Nanobody variants against a cyanobacterial DUF4926 domain-containing protein

Target sequence: MTQVSLFQWVELKHDVPNTPVKAGYQGVVLDYLNPTKTQKEPGYILEVFQDGETLDVVSVPISWVKPLSQIWGSTESASKQTA

Starting nanobody (VHH) sequence: QVQLQESGGGLVQPGGSLRLSCTASESTYPIFPMGWYRQISGKERELVARIDLTGIFTDYSDSVKGRFTITRDNTKNTVYLQMNSLKRGDTAVYYCNAQVIRGNTIWDIWGQGTQVTVSS

Predicted complex (target, then binder):
């Protein structure tokens, strides 16, 4: 079982029905969802982005996402020094 | 290149309050999520609070829950950290952070840091 943390970036494995969200789209996990009578798998609330804007906020089963690795260093704002 | 400008740090007595602000420069890439991290002397940088682009969803470290509140104003590309009931253990350099994704690569953008000192 892959554990995804809040505010971790993920990629959708499937199109999300009745939304503009498609497989391959990327978003962040905003909350966890408990199973319900109609959906036995736990879920995530995702904020999904397209072209740098929030495309939609959707609910999906946890199996519908894979985590993106955060790889690379950060760039800090310079005060008085060149980068 | 995106720049983050912090303000609002300073010296405060225990039990006091401060409000930090962080404004992102205009960018061709949206800046999200945004948040605050801190570095206590002699320790690694740690999460304080994060907020999503919509401003509705937040994430706080356990050490600050109930005392700190993060909010954002997207008309100004600014996040705020209201810090109440400050303790000596909150003394740290506070860094604004934002993340930008481009393809499958995630960039962390950091401010220069603002010192918060809680001292009697």
């Amino acid at each position: 079982m892959t554990q995804v943390s809040l505010f971790q970036w993920v990629e959708l494995k499937h199109d999300v029905p009745n939304t503009p969200v498609k497989a391959g789209y990327q978003g962040v996990v905003l909350d966890y969802l408990n199973p319900t009578k109609t959906q036995k798998e736990p879920g995530y609330i995702l904020e999904v982005f397209q072209d740098g804007e929030t495309l939609d906020v959707v609910s999906v089963p946890i199996s519908w996402v894979k985590p993106l690795s955060q790889i690379w260093g950060s760039t800090e704002s310079a005060s008085k020094q060149t980068a | 290149q995106v720049q983050l400008q912090e303000s609002g740090g300073g010296l405060v007595q225990p039990g006091g309050s401060l409000r930090l602000s962080c404004t992102a420069s205009e960018s061709t890439y949206p800046i999200f999520p945004m948040g605050w991290y801190r570095q206590i002397s002699g320790k690694e940088r740690e999460l304080v609070a994060r907020i999503d682009l919509t401003g509705i969803f937040t994430d706080y470290s356990d050490s600050v829950k109930g005392r700190f509140t993060i909010t954002r104003d997207n008309t100004k590309n600014t996040v705020y950290l209201q810090m109440n009931s400050l303790k000596r253990g909150d003394t740290a350099v506070y860094y604004c952070n934002a993340q930008v994704i481009r393809g499958n690569t995630i960039w962390d953008i950091w401010g220069q840091g603002t010192q918060v000192t809680v001292s009697s």

The site combined strand residues of the target, including Phe7, Trp9, Gln26, Leu30, Glu47 and Phe49, with neighboring loops. The binder's CDR1 began against Phe7, Trp9, Phe49 and Gly52, its CDR2 around Phe7, Leu30 and Glu47, and its CDR3 along Trp9 and Gln26. Both chains are numbered sequentially, without an antibody numbering scheme. All structures and outcomes here were computed, and no affinity was measured. Every swap was made in the binder, and each variant was compared with the parent sequence, meaning the best design up to that point.

Variant 1. T58G and G103Y changed a CDR2 threonine that grazed target Phe7 and a CDR3 glycine whose backbone hydrogen-bonded to target Gln26. Computed binding stayed about level, and neither swap was kept. The variant could not be placed reliably, so the fate of that hydrogen bond was unknown.

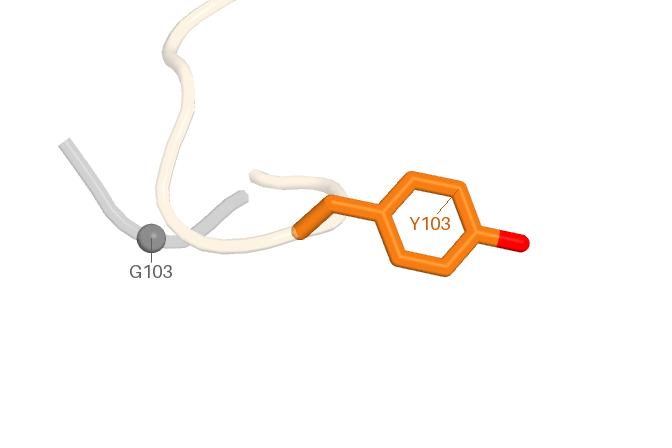
G103Y superimposed on the parent's pose, with the old side chain gray and the new one orange; target residues, blue in these close-ups, are too distant to appear here. Throughout, dashed lines are the polar contacts of just the one model drawn; a bond that most other predictions lack is treated as absent in the text.

Variant 2. D52M replaced a CDR2 aspartate that lay against target Phe7, Leu30 and Glu47, close to the last one's like charge. The swap was expected to reduce affinity and was dropped. No dependable pose emerged. Removing the charge might have seemed helpful, but methionine may have been too long for this position.

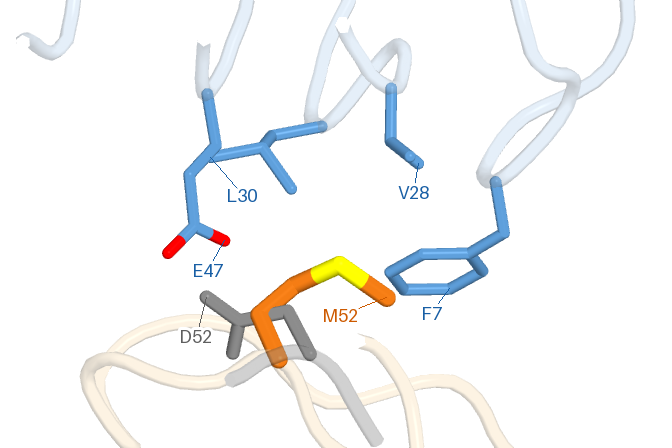
D52M with target Phe7, Val28, Leu30 and Glu47.

Variant 3. F57N in CDR2 removed a ring resting on target Leu30 and Ile45, while I106L in CDR3 reshaped a side chain touching target Trp9 and Gln70. Computed binding went down, and the parent sequence stood. The pose was uncertain. A small polar amide would plausibly cover Leu30 poorly, though the two swaps could not be separated.

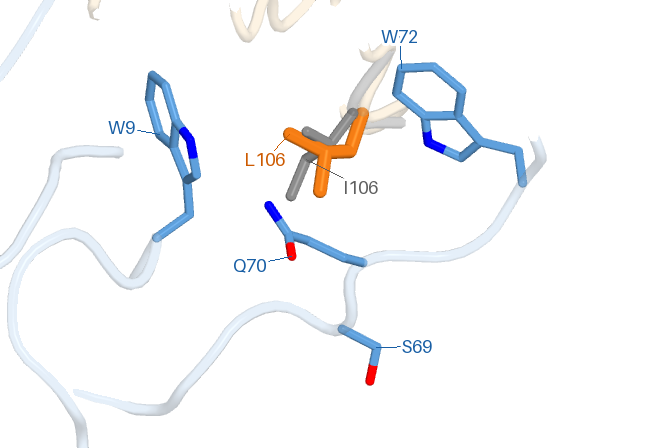
I106L overlaid on the parent's pose, beside target Trp9, Ser69, Gln70 and Trp72.

Variant 4. P30W, D52E, T54N and I109S spanned all three CDRs. Pro30 had touched target Gly52, Asp52 had sat by target Phe7, Leu30 and Glu47, binder Thr54 had brushed the target's Glu47 and Thr54, and Ile109 had no lasting contact. The set was expected to hurt binding and was discarded. It gave no trustworthy pose, but a longer acid at 52 could have crowded Glu47.

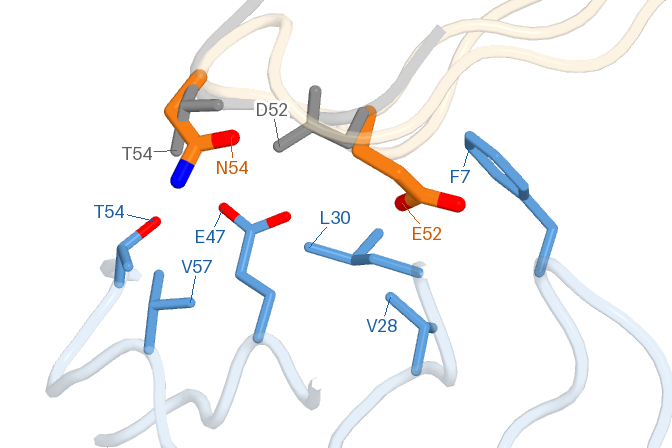
D52E and T54N on the parent's pose, with target Phe7, Val28, Leu30, Glu47, Thr54 and Val57.

Variant 5. F32V, D59S, T105I and D108S came together. Phe32 in CDR1 had packed against target Phe49 and Gly52, and Asp59 in CDR2 against Phe7. In CDR3, Thr105 had no steady partner and Asp108 skimmed target Trp72 and Thr75. Predicted affinity hardly moved, so the parent sequence remained. Val32 still reached Phe49, Ser59 still met Phe7, and Ile105 and Ser108 only grazed the target. Binder Arg50 lost its hydrogen bond to the target's Leu6 backbone, with no clear net cost.

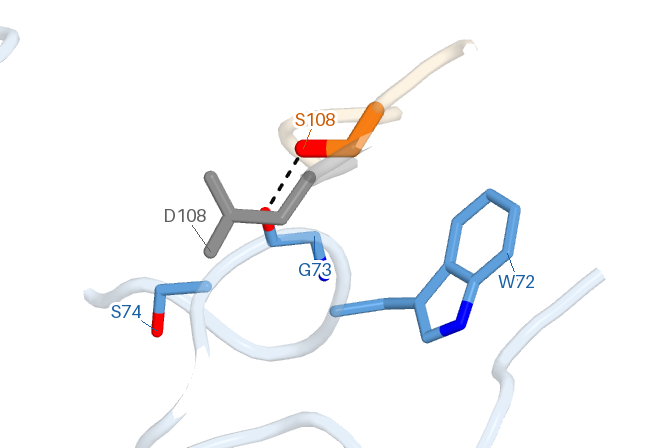
D108S near target Trp72, Gly73 and Ser74.

Variant 6. F32N took away the ring lying on target Phe49 and Gly52, and W107Y changed a CDR3 residue with no regular contact. The pair was expected to reduce affinity and was not kept. No reliable pose was found. Polar asparagine may have suited the surface of Phe49 less well than phenylalanine or valine.

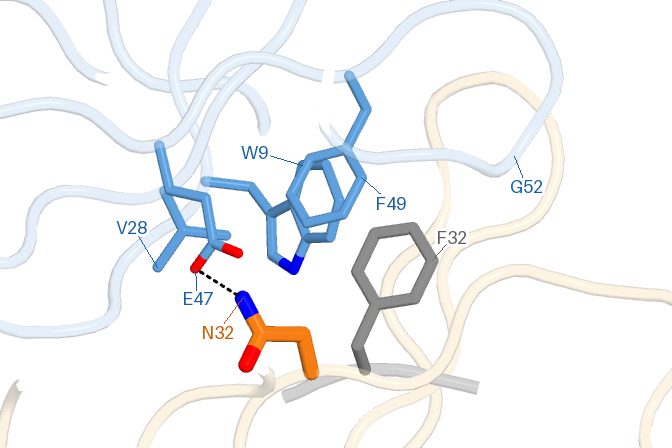
F32N with target Trp9, Val28, Glu47, Phe49 and Gly52.

Variant 7. D52W and N104H replaced the aspartate beside target Phe7, Leu30 and Glu47 and a CDR3 asparagine hydrogen-bonded to target Gln26. Computed binding fell, and both were dropped. The binder's placement was unresolved. Every replacement for Asp52 had been larger than it, which suggested limited room, although His104 might also have contributed.

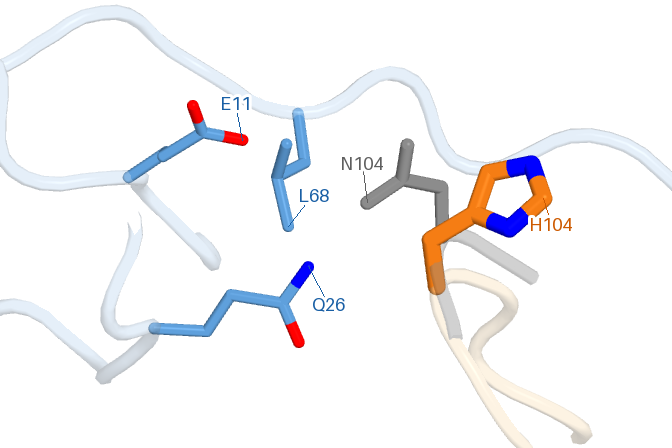
N104H on the parent's pose, near target Glu11, Gln26 and Leu68.

Variant 8. I101N changed a CDR3 isoleucine that packed against target Trp9 and Gln26. This swap was expected to enhance affinity, and the variant became the parent sequence. Asn101 held on to Trp9 and added a hydrogen bond to Gln26. Its short amide probably matched the glutamine better than a hydrocarbon could, while still lying against the indole ring.

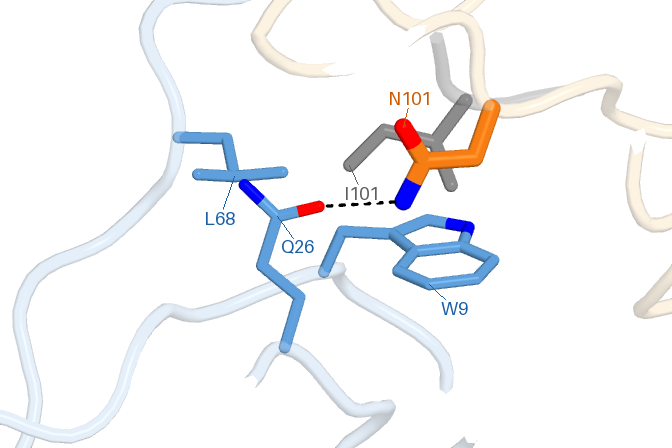
I101N with target Trp9, Gln26 and Leu68.

Variant 9. L53P altered a CDR2 leucine now resting on target Phe49 and Glu53. It came with N101Y and N104V, at the asparagines bonded to target Gln26, and R102G, at a residue with no steady contact. Computed binding went down sharply, and nothing was carried forward. With no dependable pose, the loss of both amides and proline's constraint on the backbone remained only possible causes.

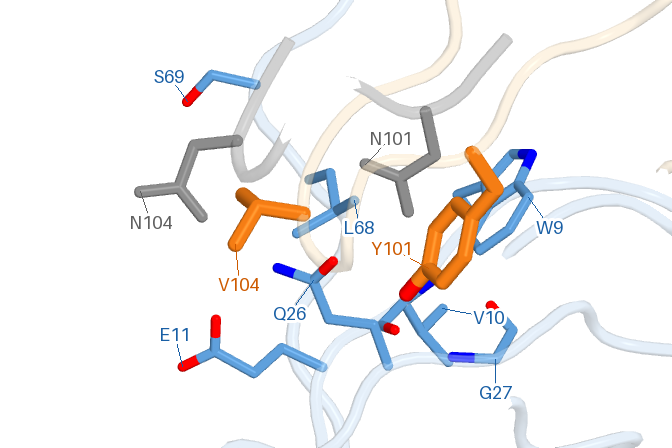
N101Y and N104V on the parent's pose, with target Trp9, Val10, Glu11, Gln26, Gly27, Leu68 and Ser69.

Variant 10. F32L and L53H changed two residues sharing target Phe49, with Phe32 also touching Trp9 and Leu53 also touching Glu53. They were expected to hurt binding badly and were discarded. The pose was uncertain. Since valine at 32 had been tolerated in another combination, the more polar His53 was a suspect, but neither swap was isolated.

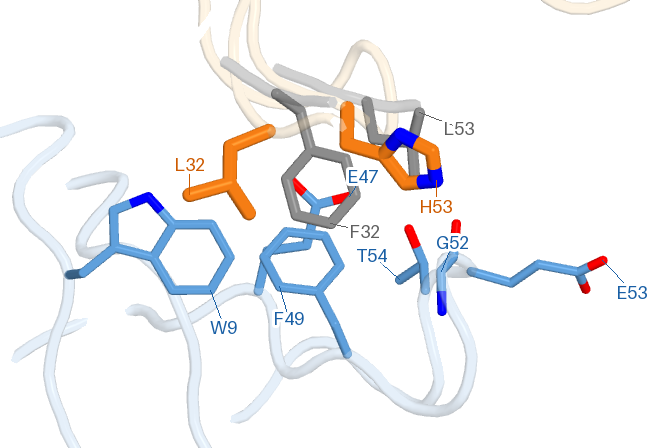
L53H and F32L on the parent's pose, with target Trp9, Glu47, Phe49, Gly52, Glu53 and Thr54.

Variant 11. N104Y alone replaced an asparagine that hydrogen-bonded to target Gln26. Predicted affinity declined, leaving the parent sequence in place. The variant had no reliable pose. Tyrosine, like histidine and valine before it, may have been unable to reproduce the reach and bonding geometry of the small amide.

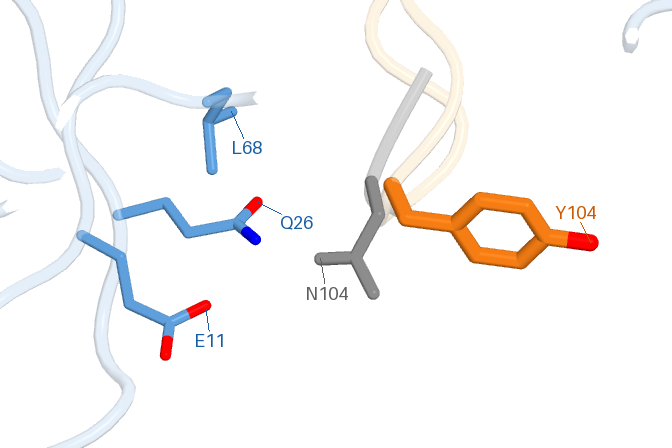
N104Y on the parent's pose, beside target Glu11, Gln26 and Leu68.

Variant 12. T54S, N101L, T105V and I106T were combined. Binder Thr54 had touched the target's Thr54, Asn101 had engaged Trp9 and Gln26, Thr105 had no lasting partner, and Ile106 had packed against Trp9 and Leu68. The set was expected to reduce affinity greatly and was dropped. No pose could be trusted, but leucine could not supply the side-chain bond to Gln26, and threonine offered Trp9 less nonpolar surface.

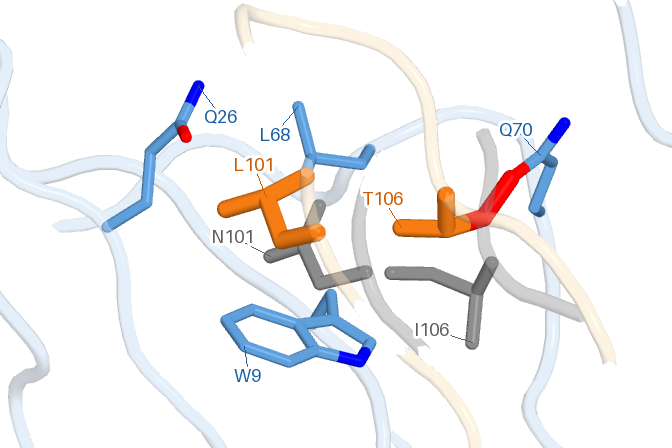
I106T and N101L with target Trp9, Gln26, Leu68 and Gln70.

Variant 13. I106V and W107V shortened adjacent CDR3 residues, the first lying on target Trp9 and Leu68 and the second now on Thr75. Computed binding was essentially unchanged, and neither was kept. In a shifted pose, Val106 retained its partners, reached Gln70 and made backbone hydrogen bonds with Ser69 and Ile71, while Val107 just brushed Ile71. Binder Phe32 gained a backbone hydrogen bond to Trp9 and contact with Val28, and binder Gln99 traded its hydrogen bond to Trp9 for packing. Gains and losses may have canceled.

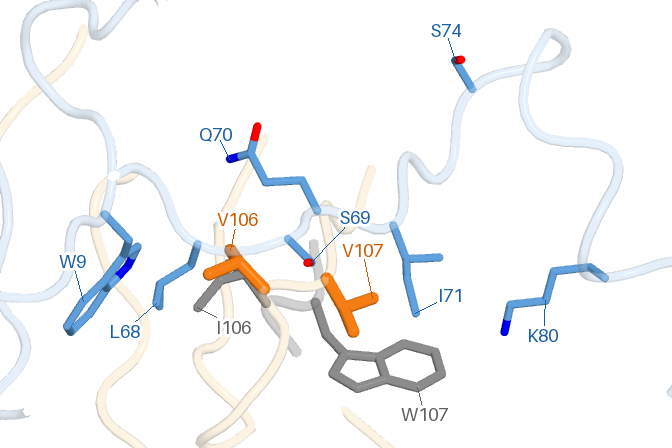
I106V and W107V with target Trp9, Leu68, Ser69, Gln70, Ile71, Ser74 and Lys80.

Variant 14. L53K, T58S, N101L and T105H changed the leucine on target Phe49 and Glu53, the threonine grazing Phe7, the asparagine at Trp9 and Gln26, and a threonine with no steady contact. Together they were expected to hurt binding and were set aside. The pose was unresolved. Any attraction between Lys53 and target Glu53 apparently did not offset the other changes, which again removed the amide at 101.

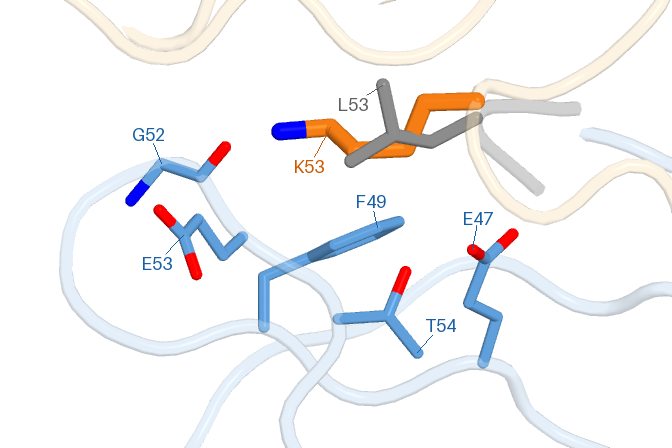
L53K on the parent's pose, with target Glu47, Phe49, Gly52, Glu53 and Thr54.

Variant 15. Y29L and P33I in CDR1 accompanied F57Y and T105E. Pro33 had packed against target Phe7 and Val28, and Phe57 against Leu30, while Tyr29 and Thr105 had no regular partners. Computed binding went up substantially, making this the parent sequence. The pose shifted, with Ile33 and Tyr57 keeping the same partners and Leu29 still making no steady contact. Glu105 reached target Ile71 and Lys80, binder Trp107 met Lys80, and framework Trp110 met Trp72. Fuller nonpolar packing at 33 and an acid near Lys80 were plausible contributors, though this variant could not apportion the credit.

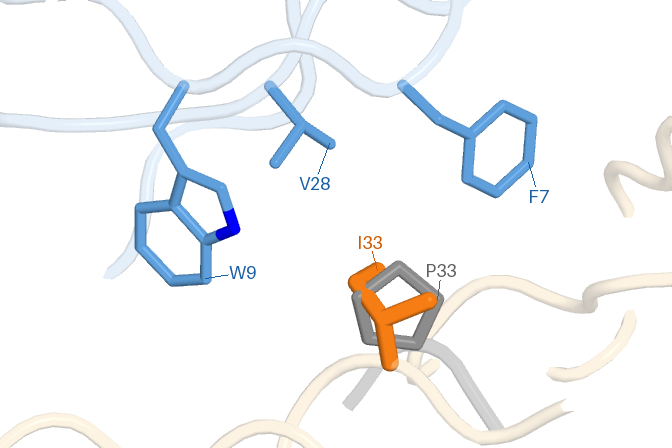
P33I with target Phe7, Trp9 and Val28.

Variant 16. Y57F removed the hydroxyl from the ring lying on target Leu30. The reversion was expected to reduce affinity, so Tyr57 stayed. Phe57 still packed against Leu30, but the pose moved and binder Trp107 lost target Ala78, Ser79 and Lys80. The hydroxyl therefore seemed useful in this background, although the contacts at 57 did not show why.

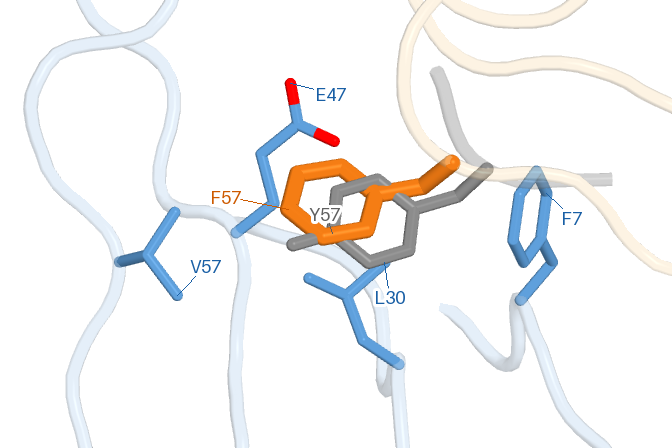
Y57F with target Phe7, Leu30, Glu47 and Val57.

Variant 17. F32R and Y57I replaced the rings resting, respectively, on target Trp9, Phe49 and Gly52 and on target Leu30. A large drop in computed binding followed, and both were discarded. No reliable pose emerged. A charge between two aromatic residues and the loss of the tyrosine could each have been costly.

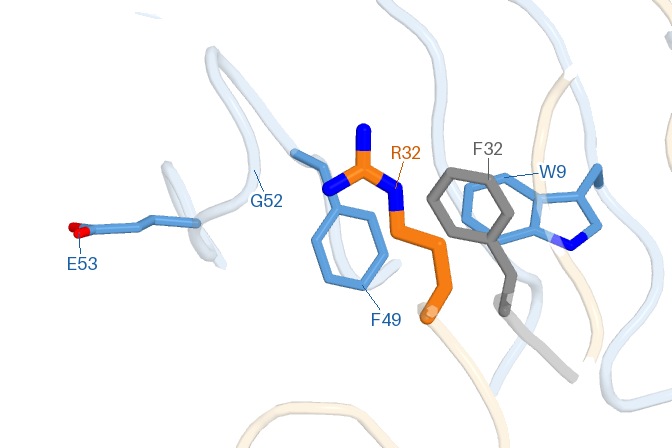
F32R with target Trp9, Phe49, Gly52 and Glu53.

Variant 18. V100R and W107V changed a CDR3 valine with no lasting contact and the tryptophan lying across target Ile71, Ala78, Ser79 and Lys80. The pair was expected to help binding and entered the parent sequence. Arg100 only grazed Trp9, and Val107 only grazed Ala78. As the pose shifted, binder Gln99 packed against Trp9 and Asn104 formed a backbone hydrogen bond with target Ser69, while Trp110 left Trp72. The benefit may have come from CDR3 settling differently, and Trp107's contacts appeared dispensable.

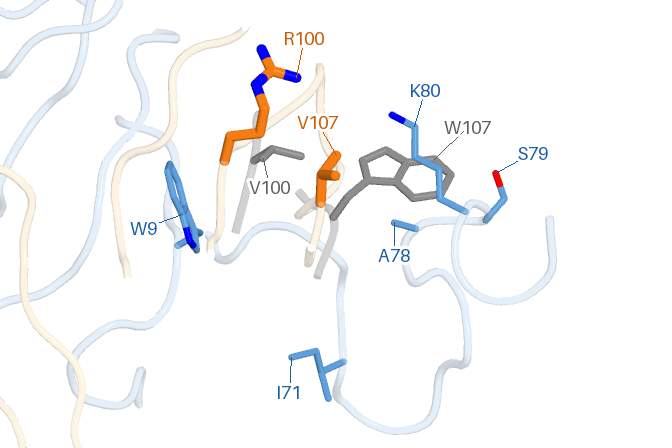
W107V and V100R with target Trp9, Ile71, Ala78, Ser79 and Lys80.

Variant 19. T58S and D59A changed residues that respectively brushed and packed against target Phe7. N101K replaced the asparagine at Trp9 and Gln26, and R102Y a residue with no steady partner. Computed binding went down steeply, and the set was dropped. Ser58 and Ala59 kept their contacts, Tyr102 found none, and Lys101 still touched Trp9 and hydrogen-bonded to Gln26. However, the pose shifted, costing Gly103 its backbone bond to Gln26, Gln99 its packing on Trp9, and binder Thr54 its contact with the target's Thr54. The longer lysine may have displaced the loop, though it was not tested alone.

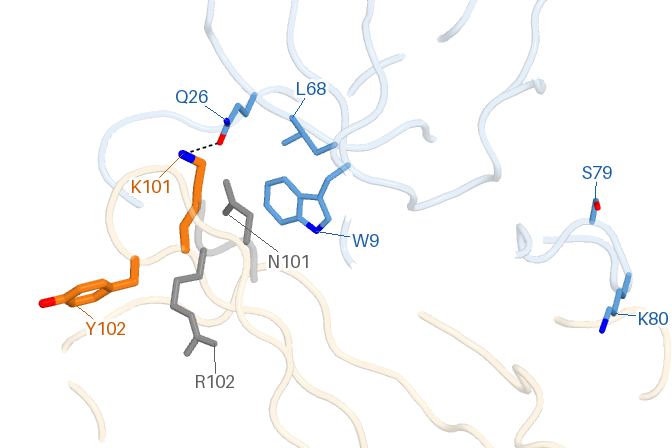
N101K and R102Y with target Trp9, Gln26, Leu68, Ser79 and Lys80.

Variant 18 was the best design overall, carrying Y29L, P33I, F57Y, V100R, I101N, T105E and W107V. Its predicted binding was far better than that of the start, and its interface was modelled with moderate confidence.

Final sequence: QVQLQESGGGLVQPGGSLRLSCTASESTLPIFIMGWYRQISGKERELVARIDLTGIYTDYSDSVKGRFTITRDNTKNTVYLQMNSLKRGDTAVYYCNAQRNRGNEIVDIWGQGTQVTVSS

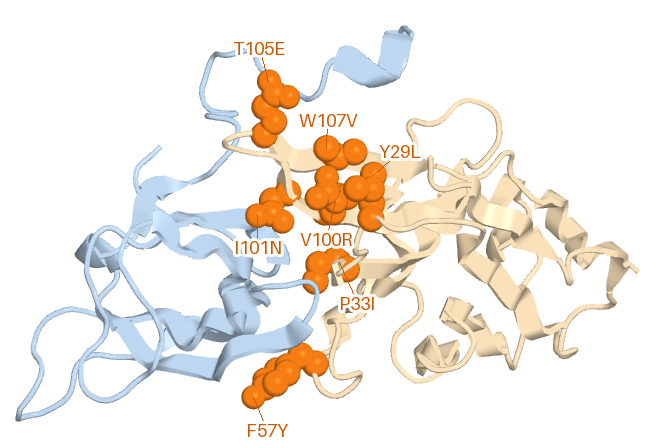
The final complex, with the target pale blue, the binder pale orange and side chains that differ from the start as orange spheres.

The predictions favored nonpolar cover for the target's Phe7, Trp9, Val28 and Phe49, supplied by binder Phe32, Ile33, Leu53 and Ile106, with Arg50 and Asp59 also lying against Phe7. Over target Leu30, they preferred tyrosine to phenylalanine at 57. Around target Trp9 and Gln26, they favored compact hydrogen-bonding groups: Gln99 for the tryptophan, and Asn101 and the Gly103 backbone for the glutamine. Asn104 was preferred to tyrosine and ended up bonded through its backbone to target Ser69. The short Asp52 was preferred to methionine despite the nearby target Glu47.

The predictions argued against longer side chains at binder position 52, a bulky ring at 104 and loss of the hydroxyl at 57. Less firmly, because these swaps came only in groups, they disfavored polar or charged residues at 32 and 53 and replacements for Asn101.